Interviewer: The target is a SprT family protein from Lactobacillus.

Target sequence: MNEIELLNLIQKISLESFDYPFIGQVKINYRFKTTGGRYHLRDHHIEINAHFLKKEYRQDLVGIIKHELCHYYLHVHHMGYKHQNRDFKILLRNVGGSRYTPDIGLTRKKKYTYQCTNCQKLYYRVKRINLKKYVCGKCRHKLVLLK

Starting binder: QMTPEDVFDLLDFVKNKELRKALDKVVLAFEDYEPKEVTEKALKRFKKVLKKQDDGDPVVRALKKAMKNSKEIIDAHEDAIDEKENPDLEPINN

Structure prediction before any mutation:
Amino acid sequence: MNEIELLNLIQKISLESFDYPFIGQVKINYRFKTTGGRYHLRDHHIEINAHFLKKEYRQDLVGIIKHELCHYYLHVHHMGYKHQNRDFKILLRNVGGSRYTPDIGLTRKKKYTYQCTNCQKLYYRVKRINLKKYVCGKCRHKLVLLK
Amino acid sequence: QMTPEDVFDLLDFVKNKELRKALDKVVLAFEDYEPKEVTEKALKRFKKVLKKQDDGDPVVRALKKAMKNSKEIIDAHEDAIDEKENPDLEPINN
């Protein structure tokens, strides 16, 4: 997918999902690692991580585009366009955008397994969990490191 | 108090090329959820370039004000990393 095709896709999604035209430029970014895209406040252009332009990641790309278009739409309408803003959270959910860039094989191997001491639910992680901060998401009991 | 996202918002408005390049490395570290050590190194370099800048530019003044409390920005970044990595867990204090 080239920049012209990417612009056409972004414009299509903007009209279909936001009922509003995207007026700006797009850029393919080859240096992003895990960042899926970036919206620029000054000139409204959207950068997209080149990795997600591959056909196998098309659904992931749509979620990333919707995320950046949430920033654009809210910004140009003078609403809360930042991630912590309620306006952003509501719009992102309504259009089906992705809050975080999907992990598509750029991640390291999950080394750690934790288990809830009450409900026995397993949690797999690349990095150790800070057990002073977090408990089981299902039952709120303590976690223990298995291996 | 400025968050990492507030710092992102200023990137496009930085006029000085050397300063903008240094800030972009900080922003990339935040966006890629890089470890504290990588982000602190980028931030240290950015502060060095920022110190040389003229206070007449309101963007420079905003960045200098934010950097007075850069530890809180790093703490917010670490919290964002934890939230991204643990969406299926509950915080103990909430």
């Amino acid at each position: 997918m080239n920049e012209i095709e990417l612009l056409n896709l972004i414009q299509k999604i903007s009209l279909e999902s936001f009922d509003y035209p995207f007026i700006g430029q797009v850029k393919i970014n080859y240096r992003f690692k895990t960042t899926g895209g970036r919206y620029h406040l000054r000139d409204h252009h959207i950068e997209i991580n080149a990795h997600f332009l591959k056909k196998e990641y098309r659904q992931d790309l749509v979620g990333i585009i919707k995320h950046e278009l949430c920033h654009y739409y809210l910004h140009v309408h003078h609403m809360g366009y930042k991630h912590q803003n309620r306006d952003f959270k509501i719009l992102l959910r309504n259009v089906g955008g992705s809050r975080y860039t999907p992990d598509i094989g750029l991640t390291r191997k999950k080394k750690y397994t934790y288990q809830c001491t009450n409900c026995q639910k397993l949690y797999y992680r690349v990095k150790r969990i800070n057990l002073k901060k977090y408990v089981c998401g299902k039952c709120r009991h303590k976690l223990v490191l298995l291996k | 108090q400025m968050t990492p996202e507030d710092v992102f918002d200023l990137l496009d408005f930085v006029k000085n090329k050397e300063l903008r390049k240094a800030l972009d490395k900080v922003v990339l570290a935040f966006e890629d959820y890089e470890p504290k050590e990588v982000t602190e190194k980028a931030l240290k370099r950015f502060k060095k370039v920022l110190k040389k800048q003229d206070d007449g530019d309101p963007v420079v003044r905003a960045l200098k004000k934010a950097m007075k409390n850069s530890k809180e920005i790093i703490d917010a970044h670490e919290d964002a990393i934890d939230e991204k990595e643990n969406p299926d867990l509950e915080p103990i204090n909430n």

Designer: All structures and binding outcomes here are predictions, with no experiments behind them.

Interviewer: The first round changes the binder's D to Q at position 32 and P to A at position 87. What happens?

Designer: D32, in helix 2, hydrogen-bonds to the target's T34 and T35, while loop residue P87 has no lasting contact. The pair is predicted to improve binding greatly and becomes the parent sequence. Q32 reaches the backbone of the target's K33 and T34, and A87 grazes its Y100. Removing proline may let the loop settle, but either mutation could be responsible.

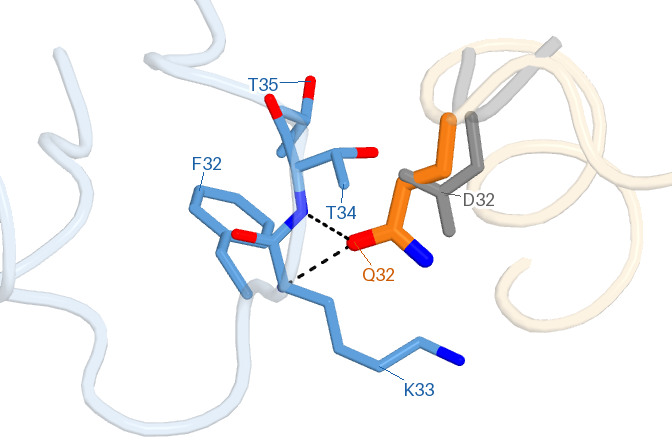
D to Q at position 32 near target F32, K33, T34 and T35, with the old side chain gray, the new orange and the target blue. Only one of the repeated predictions is pictured each time, with dashes for its possible hydrogen bonds; only those that persist from model to model count as bonds in the text.

Interviewer: Next come D to S at position 9, D to Y at 82 and E to N at 85.

Designer: D9, in helix 1, contacts target L41, Y81 and K82. In helix 4, D82 engages target K133 and Y134, and E85's backbone bonds to target R125. Together they are predicted to improve binding, and all are kept. Two salt bridges disappear, but the Y134 and R125 contacts remain. An aromatic ring may suit Y134 better than an acid does.

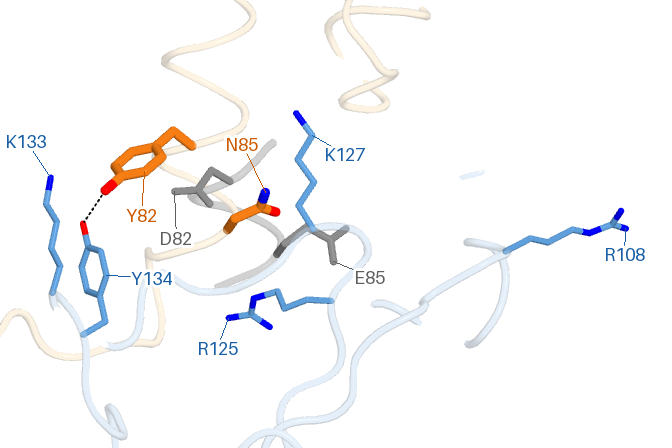
D to Y at position 82 and E to N at 85, with target R125, K127, K133 and Y134.

Interviewer: What about L to F at position 11 and K to L at 84?

Designer: L11 brushes target R38, and K84 rests against target Y100. These mutations are predicted to impair binding sharply, so the parent sequence stays. Both new residues keep those contacts, which leaves the drop largely unexplained.

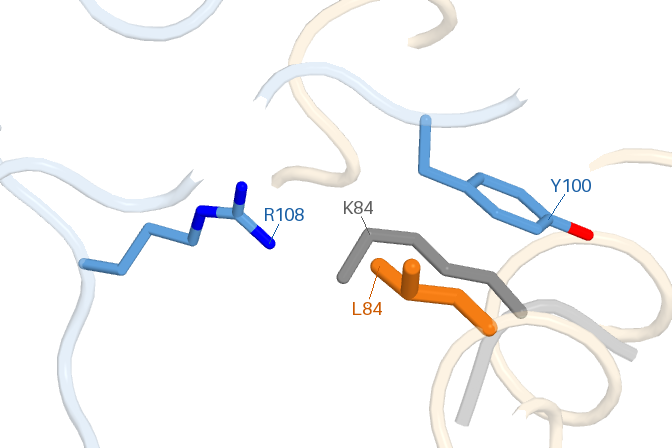
K to L at position 84, with target Y100 and R108.

Interviewer: And E to K at position 31, D to L at 88 and E to Q at 90?

Designer: E31 forms a salt bridge with target R38, D88 forms one with target R125, and E90 lies along target V135 and R140. The set is predicted to impair binding severely and is dropped. Its placement on the target is uncertain, but removing acids beside arginines, and putting a positive charge near R38, is plausibly costly.

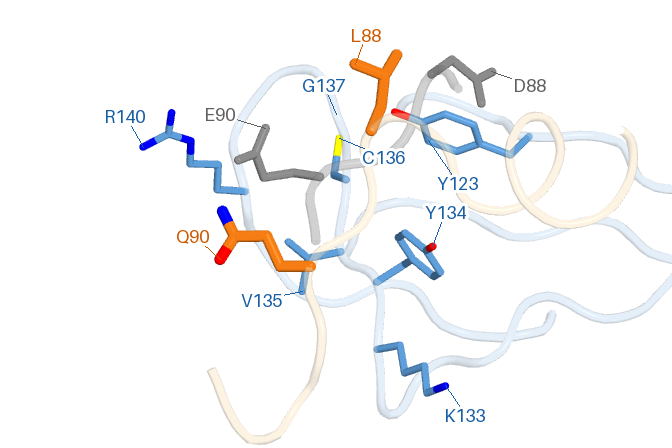
E to Q at position 90 and D to L at 88, overlaid on the parent's pose near target Y123, V135 and R140.

Interviewer: Suppose we go from Q to D at position 32 and Y to D at 82.

Designer: Q32 bonds to the target's K33, T34 and T35, and Y82 sits against its Y134. Restoring both aspartates is predicted to impair binding, so neither stays. D32 still makes hydrogen bonds, while D82 leaves Y134 for target K127. The lost ring contact may matter more than that new salt bridge.

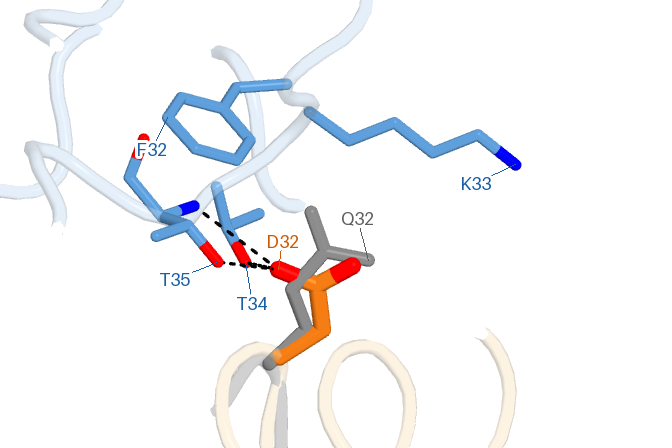
Q to D at position 32, with target F32, K33, T34 and T35.

Interviewer: How about E to D at position 5, N to H at 86 and E to Q at 90?

Designer: E5 contacts target K82 and H83, N86 touches target Y134, and E90 pairs backbones with target V135. This combination is predicted to improve binding and becomes the parent sequence. D5 preserves its contacts. H86 spreads across target I129, N130 and Y134, and Q90 adds hydrogen bonds to target G137 and R140. That broader fit probably helps, and it suggests Q90 was not the main problem earlier.

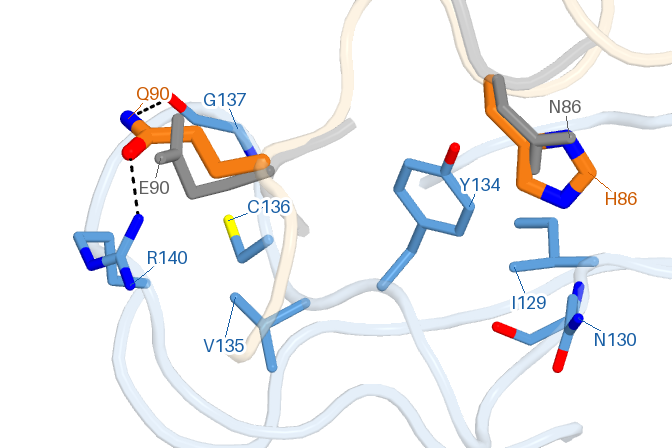
E to Q at position 90 and N to H at 86, with target I129, N130, Y134, G137 and R140.

Interviewer: Now take F to V at position 13, E to F at 83 and N to Y at 85.

Designer: F13 lies against target L41 and R42, E83 skims target Y100, and N85 bonds to the target's R125 and the backbone of its K127 and R128. The three are predicted to impair binding heavily and are discarded. No reliable arrangement emerges. Valine may be too small to replace the ring, or the new aromatics may crowd helix 4.

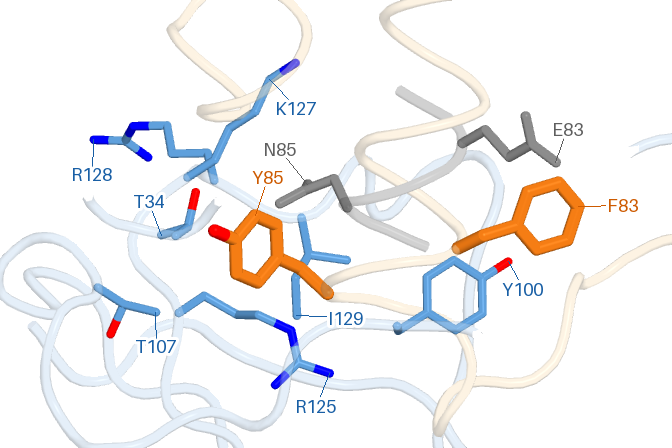
N to Y at position 85 and E to F at 83, with target Y100, R125, K127 and R128.

Interviewer: What follows from F to L at position 13, V to T at 27 and A to L at 87?

Designer: F13 covers target L41 and R42, V27 just reaches target R38, and A87 meets target Y100. The parent sequence stays, because this variant is predicted to impair binding substantially. T27 and L87 gain hydrogen bonds, but L13 loses hold of the target, and binder D12 loses its bonds to the L41 and R42 backbone. The ring may help seat helix 1.

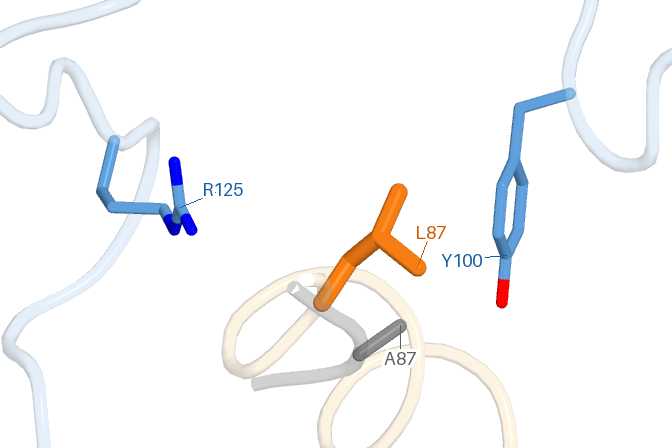
A to L at position 87, with target Y100 and R125.

Interviewer: Then there is E to A at position 31 with Y to L at 33.

Designer: E31 touches target T35 and pairs with R38, while loop residue Y33 leans on target Y100. Both substitutions together are predicted to impair binding greatly, and are set aside. Alanine cannot make the salt bridge, and L33 drifts off Y100. Either loss could account for it.

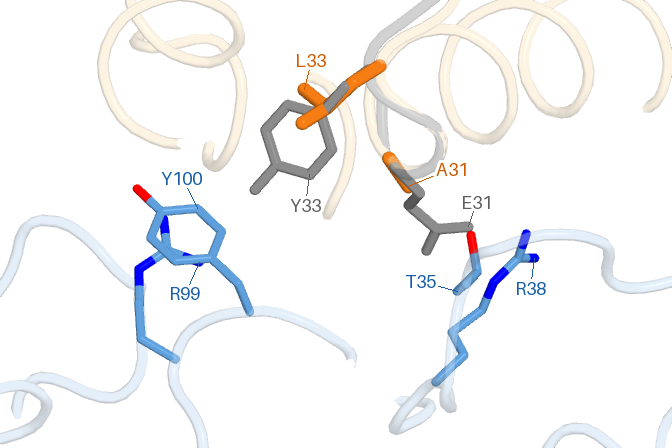
Y to L at position 33 and E to A at 31, with target T35, R38 and Y100.

Interviewer: What of F to L at position 8 and K to P at 84?

Designer: F8 rests against target R38, and K84 against target Y100. The pair is predicted to impair binding badly and goes no further. The docking is too uncertain to read contacts from. Proline could distort helix 4, and leucine lacks a flat face to offer arginine.

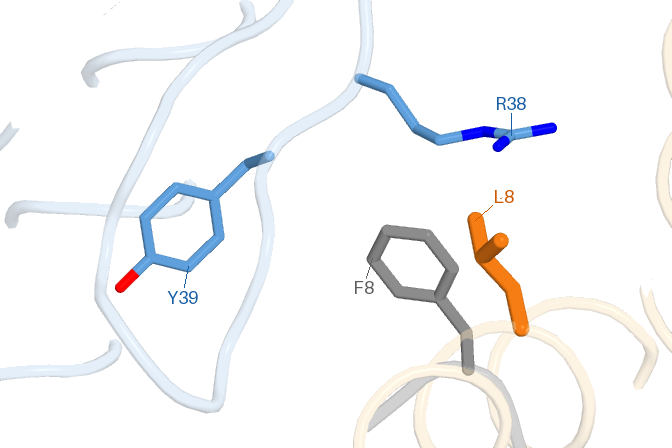
F to L at position 8, with target R38 and Y39.

Interviewer: Consider K to Q at position 84, N to M at 85 and I to E at 92.

Designer: K84 touches target Y100, N85 bonds to the target's loop at K127 and R128, and I92 lies along target K132 through V135. These are predicted to impair binding and are not kept. Q84 retains Y100, but M85 loses the K127 and R128 hydrogen bonds, and E92 keeps its backbone bonds while covering less surface. Both losses may contribute.

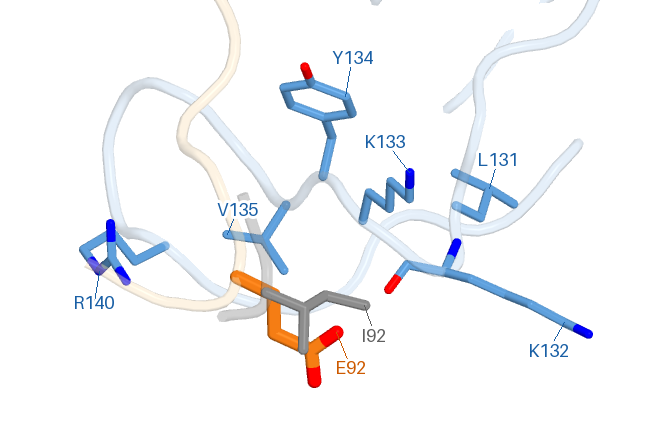
I to E at position 92, with target K132, K133, Y134, V135 and R140.

Interviewer: How do F to S at position 13 and L to T at 89 fare?

Designer: F13 sits on target L41 and R42, and loop residue L89 nestles among target Y123, I129, Y134 and L143. Swapping them is predicted to impair binding markedly, leaving the parent sequence in place. S13 hydrogen-bonds to R42, but T89 reaches only the two tyrosines. Small polar groups probably cannot replace the lost hydrophobic surface.

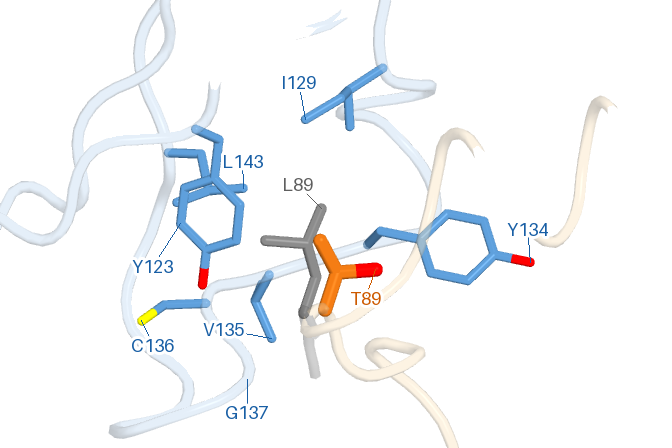
L to T at position 89, with target Y123, I129, Y134 and L143.

Interviewer: And E to D at position 83, D to H at 88 and L to F at 89?

Designer: E83 grazes target Y100, D88 contacts target Y123 and R125, and L89 fills the hydrophobic patch. This trio is predicted to impair binding severely and is dropped. The binder finds no dependable position. Histidine gives up the negative charge facing R125, and phenylalanine may fit the patch poorly.

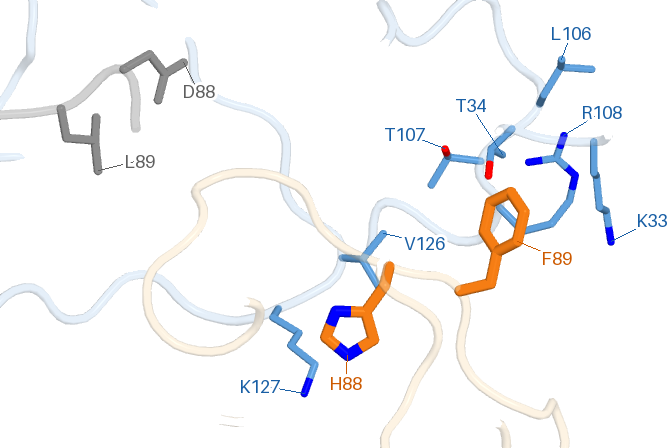
L to F at position 89 and D to H at 88, overlaid on the parent's pose, with target K33, T34, R108 and K127.

Interviewer: What happens with S to D at position 9, E to N at 83 and L to P at 89?

Designer: S9 lightly touches target L41, Y81 and K82, E83 brushes target Y100, and L89 occupies its patch. The mutations are predicted to impair binding greatly, so none carries forward. D9 regains its salt bridge to target K82, but P89 misses target I129. Proline may fill the space less well and constrain the loop.

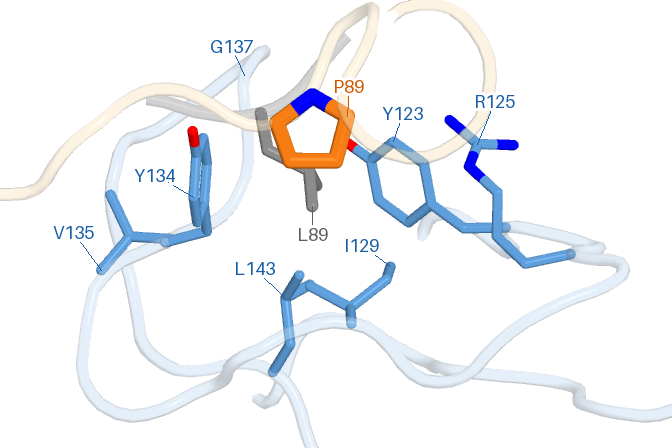
L to P at position 89, with target Y123, I129, Y134 and L143.

Interviewer: Take Q to D at position 32, N to E at 85 and I to L at 92.

Designer: Q32 now only skims target K33 through T35, N85 bonds to the target's K127 loop, and I92 spans target K132 through V135. Again the parent sequence holds, as these are predicted to impair binding sharply. D32 gains hydrogen bonds, but E85 keeps only its backbone bond to target R125, and L92 lies against K133 alone. Isoleucine's shape may matter as well as its hydrophobicity.

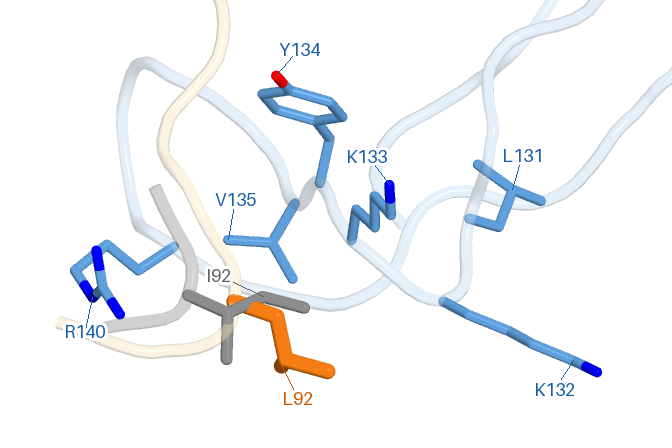
I to L at position 92, with target K132, K133, Y134 and V135.

Interviewer: What about N to Y at position 85 and I to D at 92?

Designer: N85 engages target R125, K127 and R128, and I92 covers target K132 through V135. This pair is predicted to impair binding heavily and is discarded. How it would dock is unclear. Tyrosine may crowd the loop, and aspartate offers little nonpolar surface.

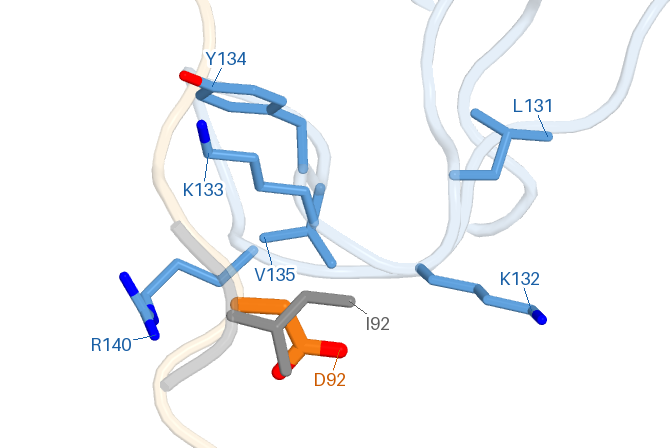
I to D at position 92, with target K132, K133, Y134 and V135.

Interviewer: Which design comes out best overall?

Designer: The one from round six. It carries D5, S9, Q32, Y82, N85, H86, A87 and Q90, and is predicted to improve binding greatly over the start, with a confidently modelled interface.

Its sequence is: QMTPDDVFSLLDFVKNKELRKALDKVVLAFEQYEPKEVTEKALKRFKKVLKKQDDGDPVVRALKKAMKNSKEIIDAHEDAIYEKNHADLQPINN

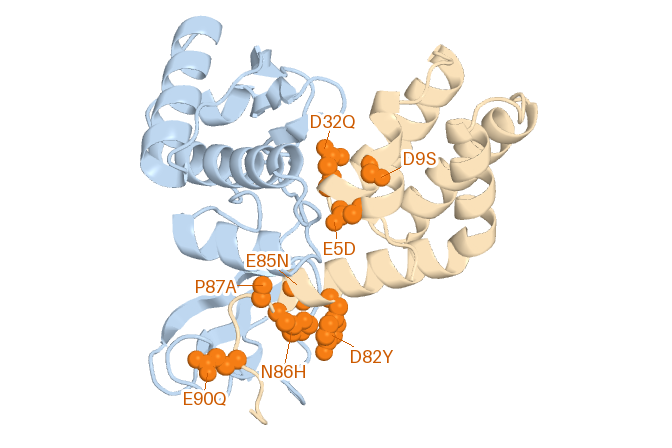
The final complex, target pale blue and binder pale orange, with side chains that differ from the start as orange spheres.

Interviewer: What does this target want from a binder?

Designer: Mutations always came in groups, so single-position preferences are inferences. The predictions favor leucine at 89 in the target's Y123, I129, Y134 and L143 patch, and isoleucine at 92 along its K132 through V135. Nearby they favor rings at 82 and 86 against target Y134, asparagine at 85, and glutamine at 90 by target R140.

They also favor acids at 31 and 88, facing target R38 and R125, phenylalanines at 8 and 13 against target R38 and L41, and Y33 and K84 beside target Y100. They argue against shrinking those aromatics, removing those acids, placing proline at 84 or 89, or trading close hydrophobic contact for an extra polar bond.